# An antibody Fv against a Sphingobacterium transposase

The starting design is an antibody Fv whose heavy (HC) and light (LC) chains sit mainly on loops of a PD-(D/E)XK nuclease family transposase from Sphingobacterium, possibly a single domain of it. All structures and outcomes here come from prediction, and none from experiment.

Target: MKLHCVGSGGEVFLVELKLQNQDFFFDRAVSYTSRTISRLAKKGKEGNDYELPPIYFVAVLGFRLDISNREKHYYNGKIIDELDQEVLYPKLSYRLLLLPNFNKSKTELPTIMDQWMYLMKHLDEIEELPNYLDKRIFSRMFHPRVCF

Starting design: VH: EVKLHQSGAELVNPGASVKISCKAPGYNILYITIEWVKQRPGHGLEWIGEILPYRGKTNYNEKFKDKATFTADTSSNTAYMQLSSLTSDDSAVYYCAKINYNYWGQGTTVTVSS VL: DIELTQSPSSMYASLGERVTITCKASQDISYNINWFQQKPGKSPKTLIYHAKNLQDGVPSRFSGSGSGQDYSLIISSLEFEDMGIYYCLQDVSLPLTFGGGTKLELK

This is the structural model for those sequences.
Amino acid sequence: MKLHCVGSGGEVFLVELKLQNQDFFFDRAVSYTSRTISRLAKKGKEGNDYELPPIYFVAVLGFRLDISNREKHYYNGKIIDELDQEVLYPKLSYRLLLLPNFNKSKTELPTIMDQWMYLMKHLDEIEELPNYLDKRIFSRMFHPRVCF
Amino acid sequence: EVKLHQSGAELVNPGASVKISCKAPGYNILYITIEWVKQRPGHGLEWIGEILPYRGKTNYNEKFKDKATFTADTSSNTAYMQLSSLTSDDSAVYYCAKINYNYWGQGTTVTVSS
Amino acid sequence: DIELTQSPSSMYASLGERVTITCKASQDISYNINWFQQKPGKSPKTLIYHAKNLQDGVPSRFSGSGSGQDYSLIISSLEFEDMGIYYCLQDVSLPLTFGGGTKLELK
Repeated sequence: MKLHCVGSGGEVFLVELKLQNQDFFFDRAVSYTSRTISRLAKKGKEGNDYELPPIYFVAVLGFRLDISNREKHYYNGKIIDELDQEVLYPKLSYRLLLLPNFNKSKTELPTIMDQWMYLMKHLDEIEELPNYLDKRIFSRMFHPRVCF
Repeated sequence: EVKLHQSGAELVNPGASVKISCKAPGYNILYITIEWVKQRPGHGLEWIGEILPYRGKTNYNEKFKDKATFTADTSSNTAYMQLSSLTSDDSAVYYCAKINYNYWGQGTTVTVSS
Repeated sequence: DIELTQSPSSMYASLGERVTITCKASQDISYNINWFQQKPGKSPKTLIYHAKNLQDGVPSRFSGSGSGQDYSLIISSLEFEDMGIYYCLQDVSLPLTFGGGTKLELK
């Protein structure tokens, strides 16, 4: 499932739910975001063709990536300077929600993200998740206003 | 079809070392996690550990930390496991694998002669 | 280390029979279990990952179930090519650990 959402401040959220494993997932994610960025740079309004809104790629994965930490279930990847670890470019981030690494119990869900990840991991224990509920929970996590 | 390809069978003396290779066509070995597994007759499967070469990250089963050493050579696109100070207990079939993607090497039989 | 106890250690079953192999973990592993099939002289083959996800190319007669500490591999209708040894593996914490295996033989 793929969603394109726009936040109240013009932020673009590219949301992907992928429960089945996929070879070259991160390569495909970079390809997808690059094509989307190219289209956004050419969007109508008489703005700057080269100025981008903040762009967030958000993936919820039901499979393990080639990342060694099995306890970390949330990653926020940004463009950084390796020497001082400062954010070099703040308008592009890759956020990963790794369900295999999310192992909190029903009583350990203090944040909205925890509650959402628990729900997504236990989908087969519930009948169906209403589409509007997914959007509402996602909106509260990332503050988007519109999804396409 | 993507498969892992391992080096051939080894017959070695006690106390020696052996180095098993694992090639991953279709991947750049630098960016993938390779897992190593031991299988002895009647003992099932044992996880030896894993390597992710990009960060030099290795995780060893404590049982094997003094037995096995993982390396990778990006120029030859090959992962390696070295087994040292071999004994008869090291006689086994050894696999490299990317387990969740059903990529298993064909296995390398190591026989430690007595 | 997390121990996985597979049951049964061996079994006989007839063609077309529903087969269930169980794997009990020493602690909650939160769906972090994988199932493998190994035929004589061959490498293991991944069937199920993350408790319930069918690996590409695996027949739909295979399925996984369970939660918490208790998991099962199910073959809905046994076929001749399903004979072999089945293993579970937990990947929630290091070291990764395998179950002892279940040898499935045709009656």

Numbering is sequential along each chain, and residues without an HC or LC label belong to the target. HC Lys98 forms a salt bridge with Asp66, HC Glu50 with Arg70, and LC Asp91 with Arg64. On one flank, HC Tyr27 and HC Tyr103 hydrogen-bond to Asp23. On another, the light chain meets Pro100, Asn103 and Lys121.

## The heavy chain and the Asp66 loop

The first candidate, HC p.Lys57Arg in CDR-H2, is favored by the calculation. Lysine rests against Ser68, whereas arginine hydrogen-bonds to its backbone, plausibly helped by the extra donors of the guanidinium group. This becomes the running best.

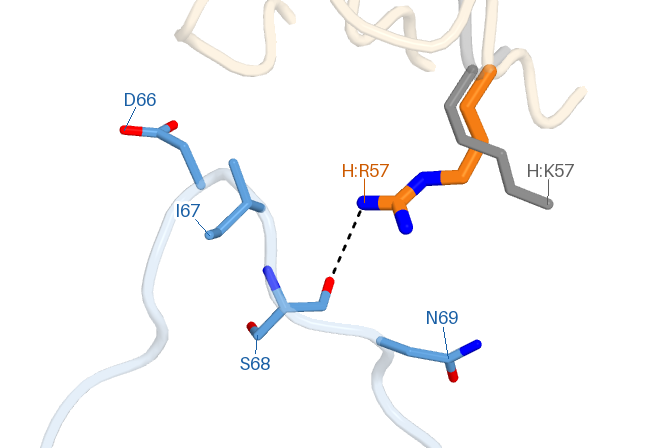
HC p.Lys57Arg beside Asp66, Ile67, Ser68 and Asn69, with the old side chain gray, the new one orange and target residues blue. Only one of the repeated predictions is pictured each time, with dashes for its possible hydrogen bonds; the description keeps to bonds found in a majority of the models.

Adding HC p.Tyr31Leu, p.Leu52Gln and p.Ile99Leu gives a predicted gain. HC Gln52 keeps leucine's packing on Ile67 and adds hydrogen bonds to the Asp66 and Ser68 backbone, as suits an amide facing an exposed loop. HC Leu99 in CDR-H3 reaches Arg64 and Asp66, where isoleucine has no steady contact. HC residue 31 remains peripheral, and HC Arg57 shifts to Asn69. The credit cannot be divided, and all three mutations are carried forward.

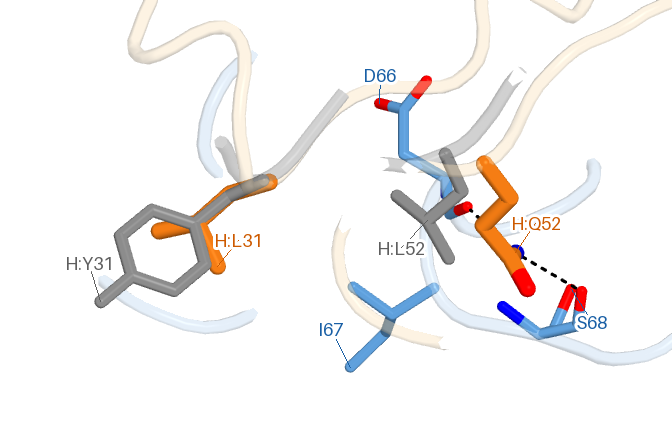
HC p.Leu52Gln and p.Tyr31Leu with Asp66, Ile67 and Ser68.

## Asp23 and the target's arginines

The candidate with HC p.Tyr103Phe, LC p.Asn53Leu and LC p.Leu96Phe is strongly disfavored. Without its hydroxyl, HC residue 103 loses its hydrogen bond to Asp23. LC residue 53 still only grazes Leu19, and LC residue 96 still lies against Arg70. The missing bond may contribute, as may the loss of HC Leu99's packing.

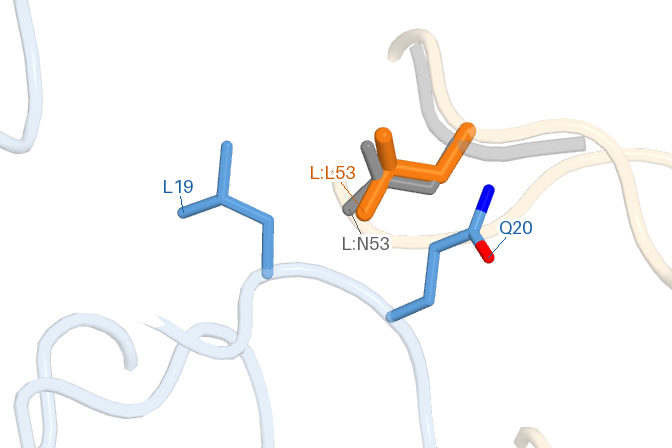
LC p.Asn53Leu near Leu19 and Gln20.

Together, LC p.Asn32Gly, p.Asp91Lys and p.Leu96Arg bring a large predicted loss. No reliable pose emerges, so the new contacts are unknown. Glycine removes the amide that bonds to Pro100 and Asn103, while the other mutations put positive charge where Arg64 and Arg70 lie, suggesting repulsion.

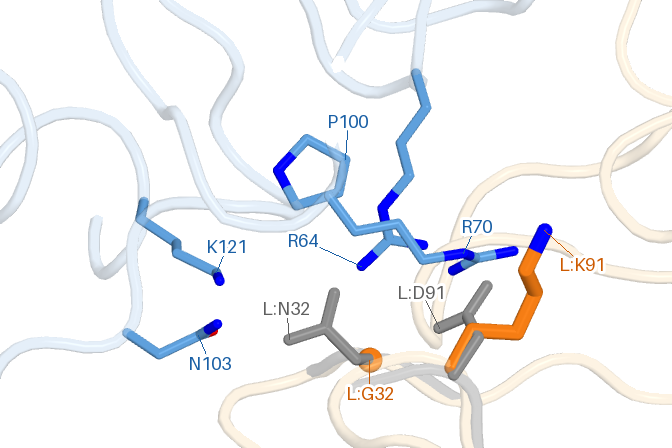
LC p.Asn32Gly and p.Asp91Lys, laid onto the earlier pose, with Arg64, Arg70, Pro100, Asn103 and Lys121.

## The heavy-chain loops and neighboring light-chain sites

HC p.Gln52Ala, p.Arg57Lys and p.Leu99Ile make a candidate far inferior by the score. All three positions lose steady contact with the stretch from Arg64 to Asn69. Alanine can neither reach as far as glutamine nor replace its hydrogen bonds, and the other two mutations undo changes carried forward earlier.

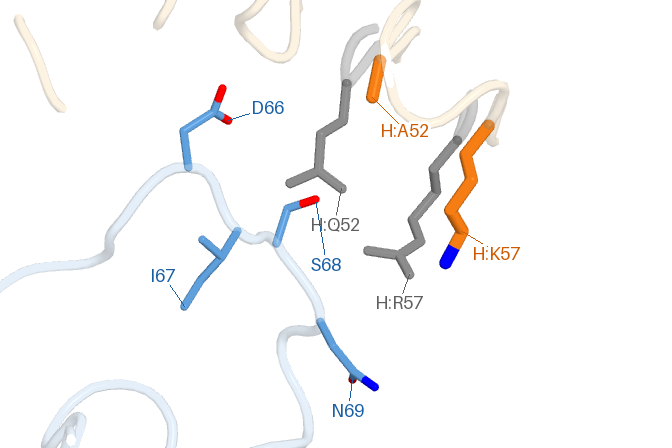
HC p.Gln52Ala and p.Arg57Lys with Asp66, Ile67, Ser68 and Asn69.

Combining HC p.Thr33Arg, HC p.Arg57Asn and LC p.Val92Leu is expected to hurt. HC Arg33 trades threonine's hydrogen bonds with Asp66 for packing and a bond to the Ser68 backbone, but brings like charge close to Arg70, a possible penalty. The shorter HC Asn57 loses Asn69, while LC residue 92 stays against Asn103.

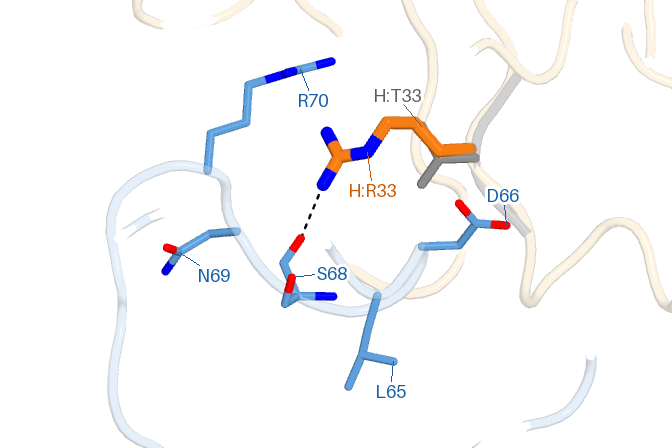
HC p.Thr33Arg with Leu65, Asp66, Ser68, Asn69 and Arg70.

The calculation heavily disfavors HC p.Ile32Met with LC p.Tyr49Phe and p.Leu96Phe. Methionine only brushes Asp66, on which isoleucine packs. LC Phe49, in the framework, keeps contact with Gln20 and Asn21 but cannot hydrogen-bond to the Asn21 backbone. LC Phe96 again meets Arg70. Looser contact with both target loops may explain the result.

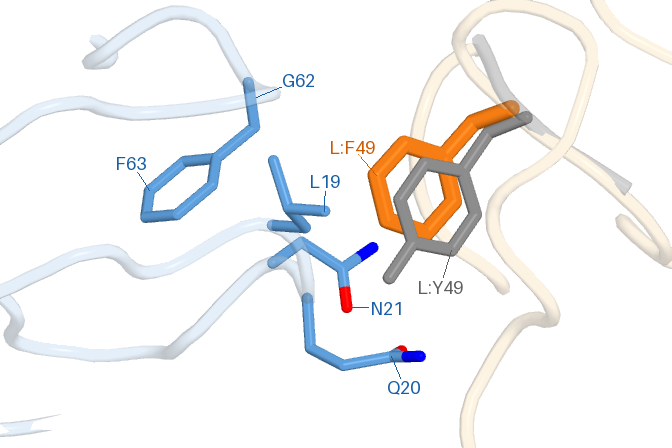
LC p.Tyr49Phe with Leu19, Gln20, Asn21, Gly62 and Phe63.

A predicted loss follows HC p.Gly26Asn, p.Leu31Glu and p.Glu50Leu. The first two positions hardly meet the target before or after. HC Leu50 gives up glutamate's salt bridge to Arg70, the likeliest cause, though it is not tested alone.

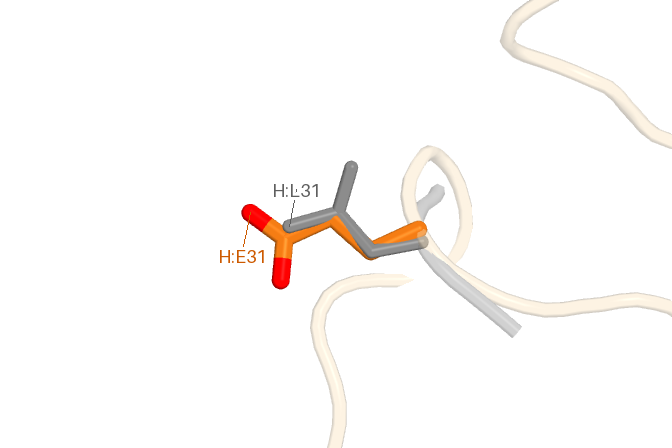
HC p.Leu31Glu, with no target residue close enough to be drawn.

With HC p.Leu99Trp, HC p.Tyr103Asp and LC p.Leu96Phe, the candidate is much inferior by the score. Tryptophan loses leucine's packing on Arg64 and Asp66, perhaps through poor fit. Aspartate loses tyrosine's bond to Asp23 and would tend to repel that residue. LC Phe96 still touches Arg70, but its own effect is never isolated.

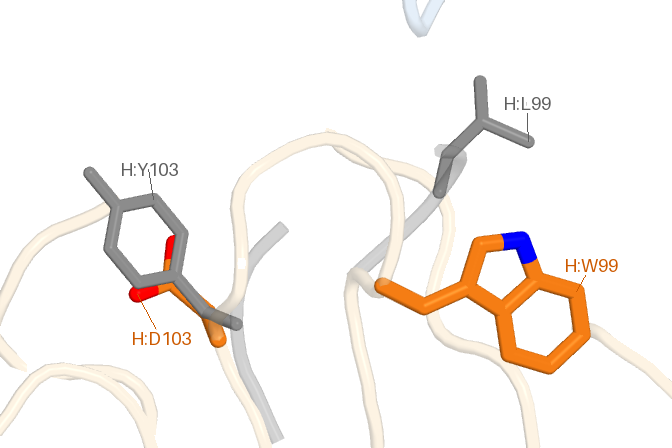
HC p.Leu99Trp and p.Tyr103Asp, with the old binder laid onto the new pose and no target residue near enough to be drawn.

HC p.Tyr54Phe leaves the prediction essentially unchanged. Phenylalanine packs on Ile67, which tyrosine only skims, so the hydroxyl seems dispensable. The running best keeps tyrosine.

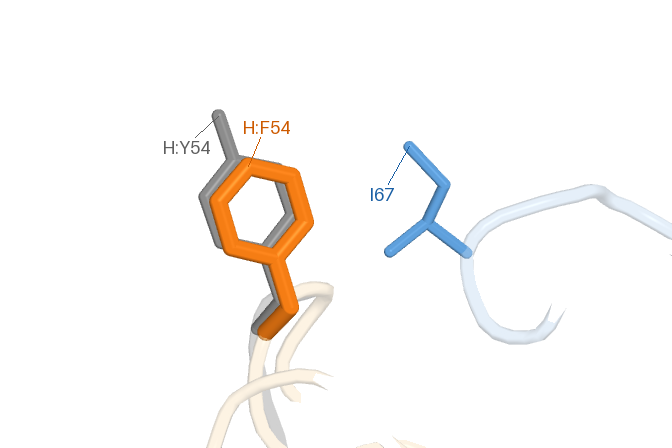
HC p.Tyr54Phe beside Ile67.

## The Pro100 patch and the charged center

LC p.Asn32Phe, in CDR-L1, is disfavored by the calculation. The ring packs on the target's Leu99, Pro100 and Lys121, but forfeits asparagine's hydrogen bonds to Asn103 and the Pro100 backbone. Nonpolar contact apparently does not repay those bonds.

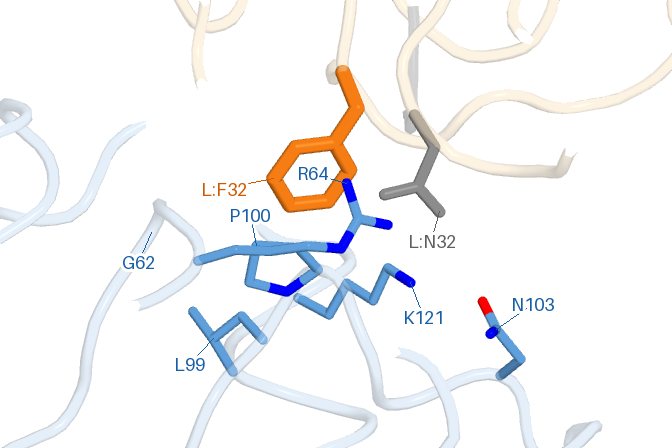
LC p.Asn32Phe with the target's Gly62, Arg64, Leu99, Pro100, Asn103 and Lys121.

LC p.Asp91Tyr, in CDR-L3, produces a large predicted loss. Tyrosine lies against Arg64 without aspartate's salt bridge or backbone hydrogen bond. As the only mutation, it argues that Arg64 needs an acidic partner, consistent with the earlier lysine candidate.

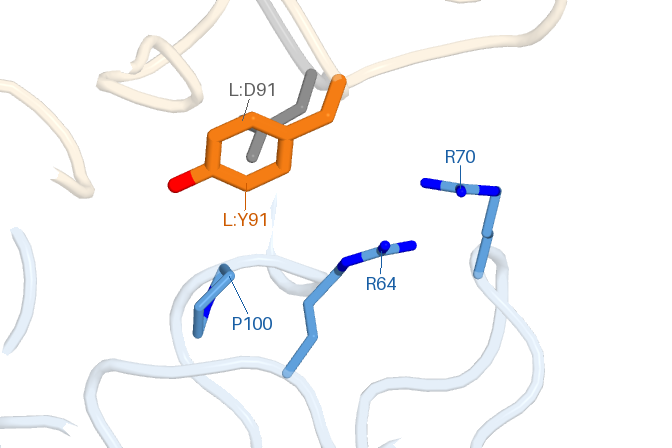
LC p.Asp91Tyr with Arg64, Arg70 and Pro100.

The set HC p.Ile32Arg, HC p.Lys98His and LC p.Val92Thr is inferior by the score. HC Arg32 adds salt bridges to Asp23 and Asp66, but the shorter, mostly neutral HC His98 loses lysine's bridge to Asp66. LC Thr92 loosens contact with Asn103, and HC Tyr27 leaves Asp23. The new charge pairs seem not to offset these losses.

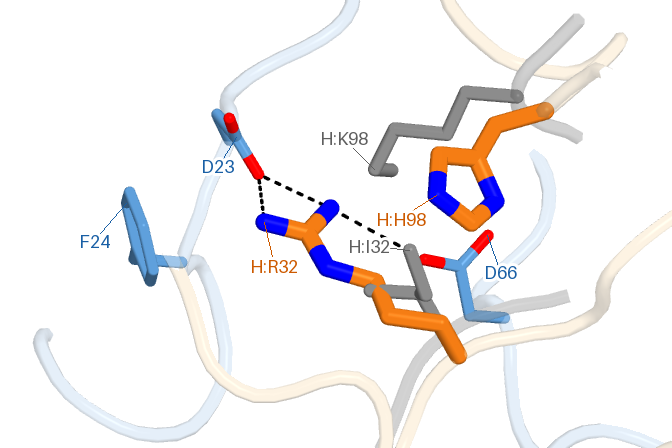
HC p.Ile32Arg and p.Lys98His with Asp23, Phe24 and Asp66.

## The rims of the interface

LC p.Tyr31Leu, p.His50Leu and p.Asn53Thr are together expected to help. LC Leu31 keeps the packing on Lys121 and His122 while losing tyrosine's bond to Glu125. LC Leu50 covers Gly62 as well as Pro100, a plausible fit for an aliphatic side chain. LC Thr53 stays marginal, although the adjacent LC Leu54 backbone now bonds to Gln20. The three mutations enter the running best as a group.

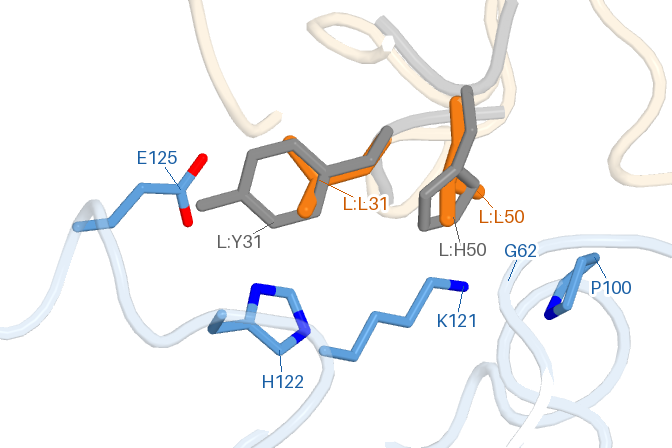
LC p.Tyr31Leu and p.His50Leu with Gly62, Pro100, Lys121, His122 and Glu125.

For HC p.Gln52Pro, HC p.Arg55Lys and LC p.Leu50His, the predicted loss is large. Proline touches Ser68 but cannot donate glutamine's hydrogen bonds. HC Lys55 loses arginine's bond to the Ile67 backbone, and LC His50 leaves Gly62 and Pro100 for Lys121. Any of these could contribute.

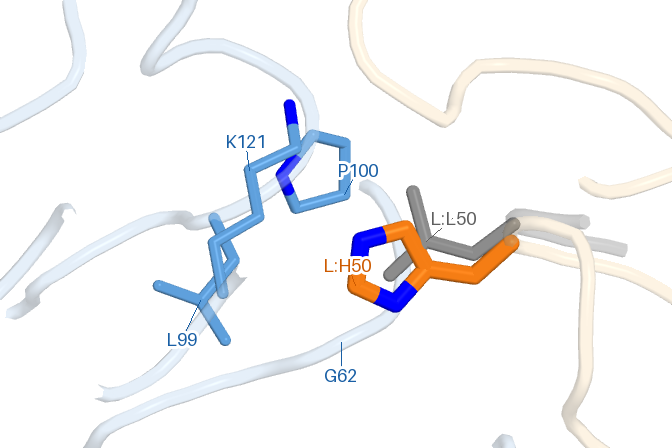
LC p.Leu50His with the target's Gly62, Leu99, Pro100 and Lys121.

HC p.Tyr27Asn, in CDR-H1, is sharply disfavored. Tyrosine hydrogen-bonds to Asp23 and packs on it and Phe24, whereas asparagine makes no steady contact, probably for lack of reach. HC Leu99 also loses its packing, suggesting that this ring steadies the wider pose.

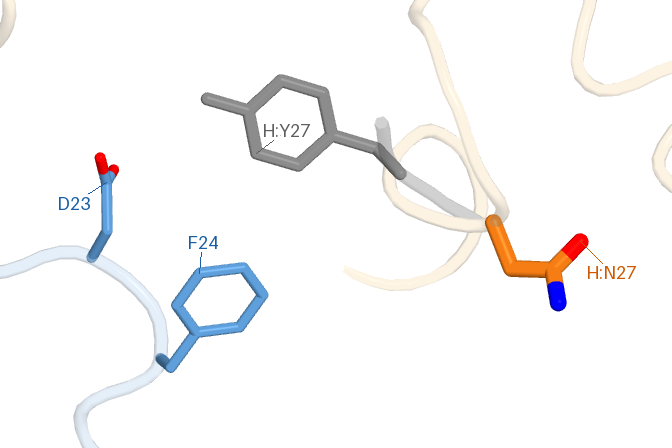
HC p.Tyr27Asn with Asp23 and Phe24.

## The whole interface

The overall best carries HC p.Tyr31Leu, p.Leu52Gln, p.Lys57Arg and p.Ile99Leu, with LC p.Tyr31Leu, p.His50Leu and p.Asn53Thr. It is far superior to the start by the score, and its interface is predicted with moderate confidence.

Final design: VH: EVKLHQSGAELVNPGASVKISCKAPGYNILLITIEWVKQRPGHGLEWIGEIQPYRGRTNYNEKFKDKATFTADTSSNTAYMQLSSLTSDDSAVYYCAKLNYNYWGQGTTVTVSS VL: DIELTQSPSSMYASLGERVTITCKASQDISLNINWFQQKPGKSPKTLIYLAKTLQDGVPSRFSGSGSGQDYSLIISSLEFEDMGIYYCLQDVSLPLTFGGGTKLELK

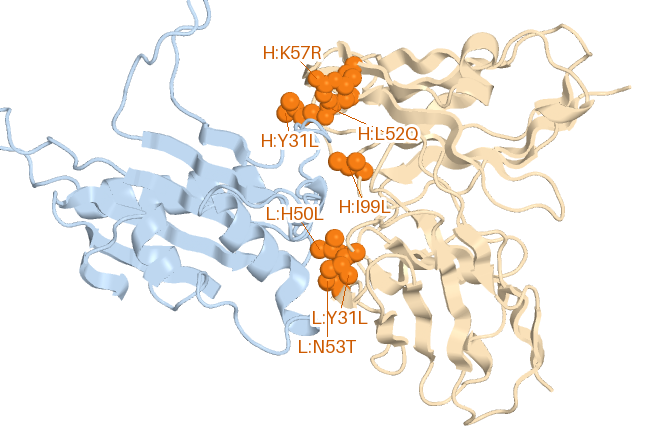
The final complex, with the target pale blue, the binder pale orange and side chains that differ from the start as orange spheres.

The predictions favor a binder that matches the charges of the Arg64–Arg70 loop and holds both flanks. Single mutations give the clearest support to an acid at LC 91, tyrosine at HC 27, a small hydrogen-bonding amide at LC 32 and arginine over lysine at HC 57. Grouped mutations point less firmly to HC Glu50 and HC Lys98 for salt bridges, HC Gln52 and HC Arg55 for bonds to the target backbone, leucines at HC 99 and LC 50 for packing, and tyrosines at HC 103 and LC 49. HC 54 accepts either tyrosine or phenylalanine. The calculations discourage positive charge facing Arg64 or Arg70, shortening side chains that reach the target's loops, and trading established hydrogen bonds or salt bridges for bulk.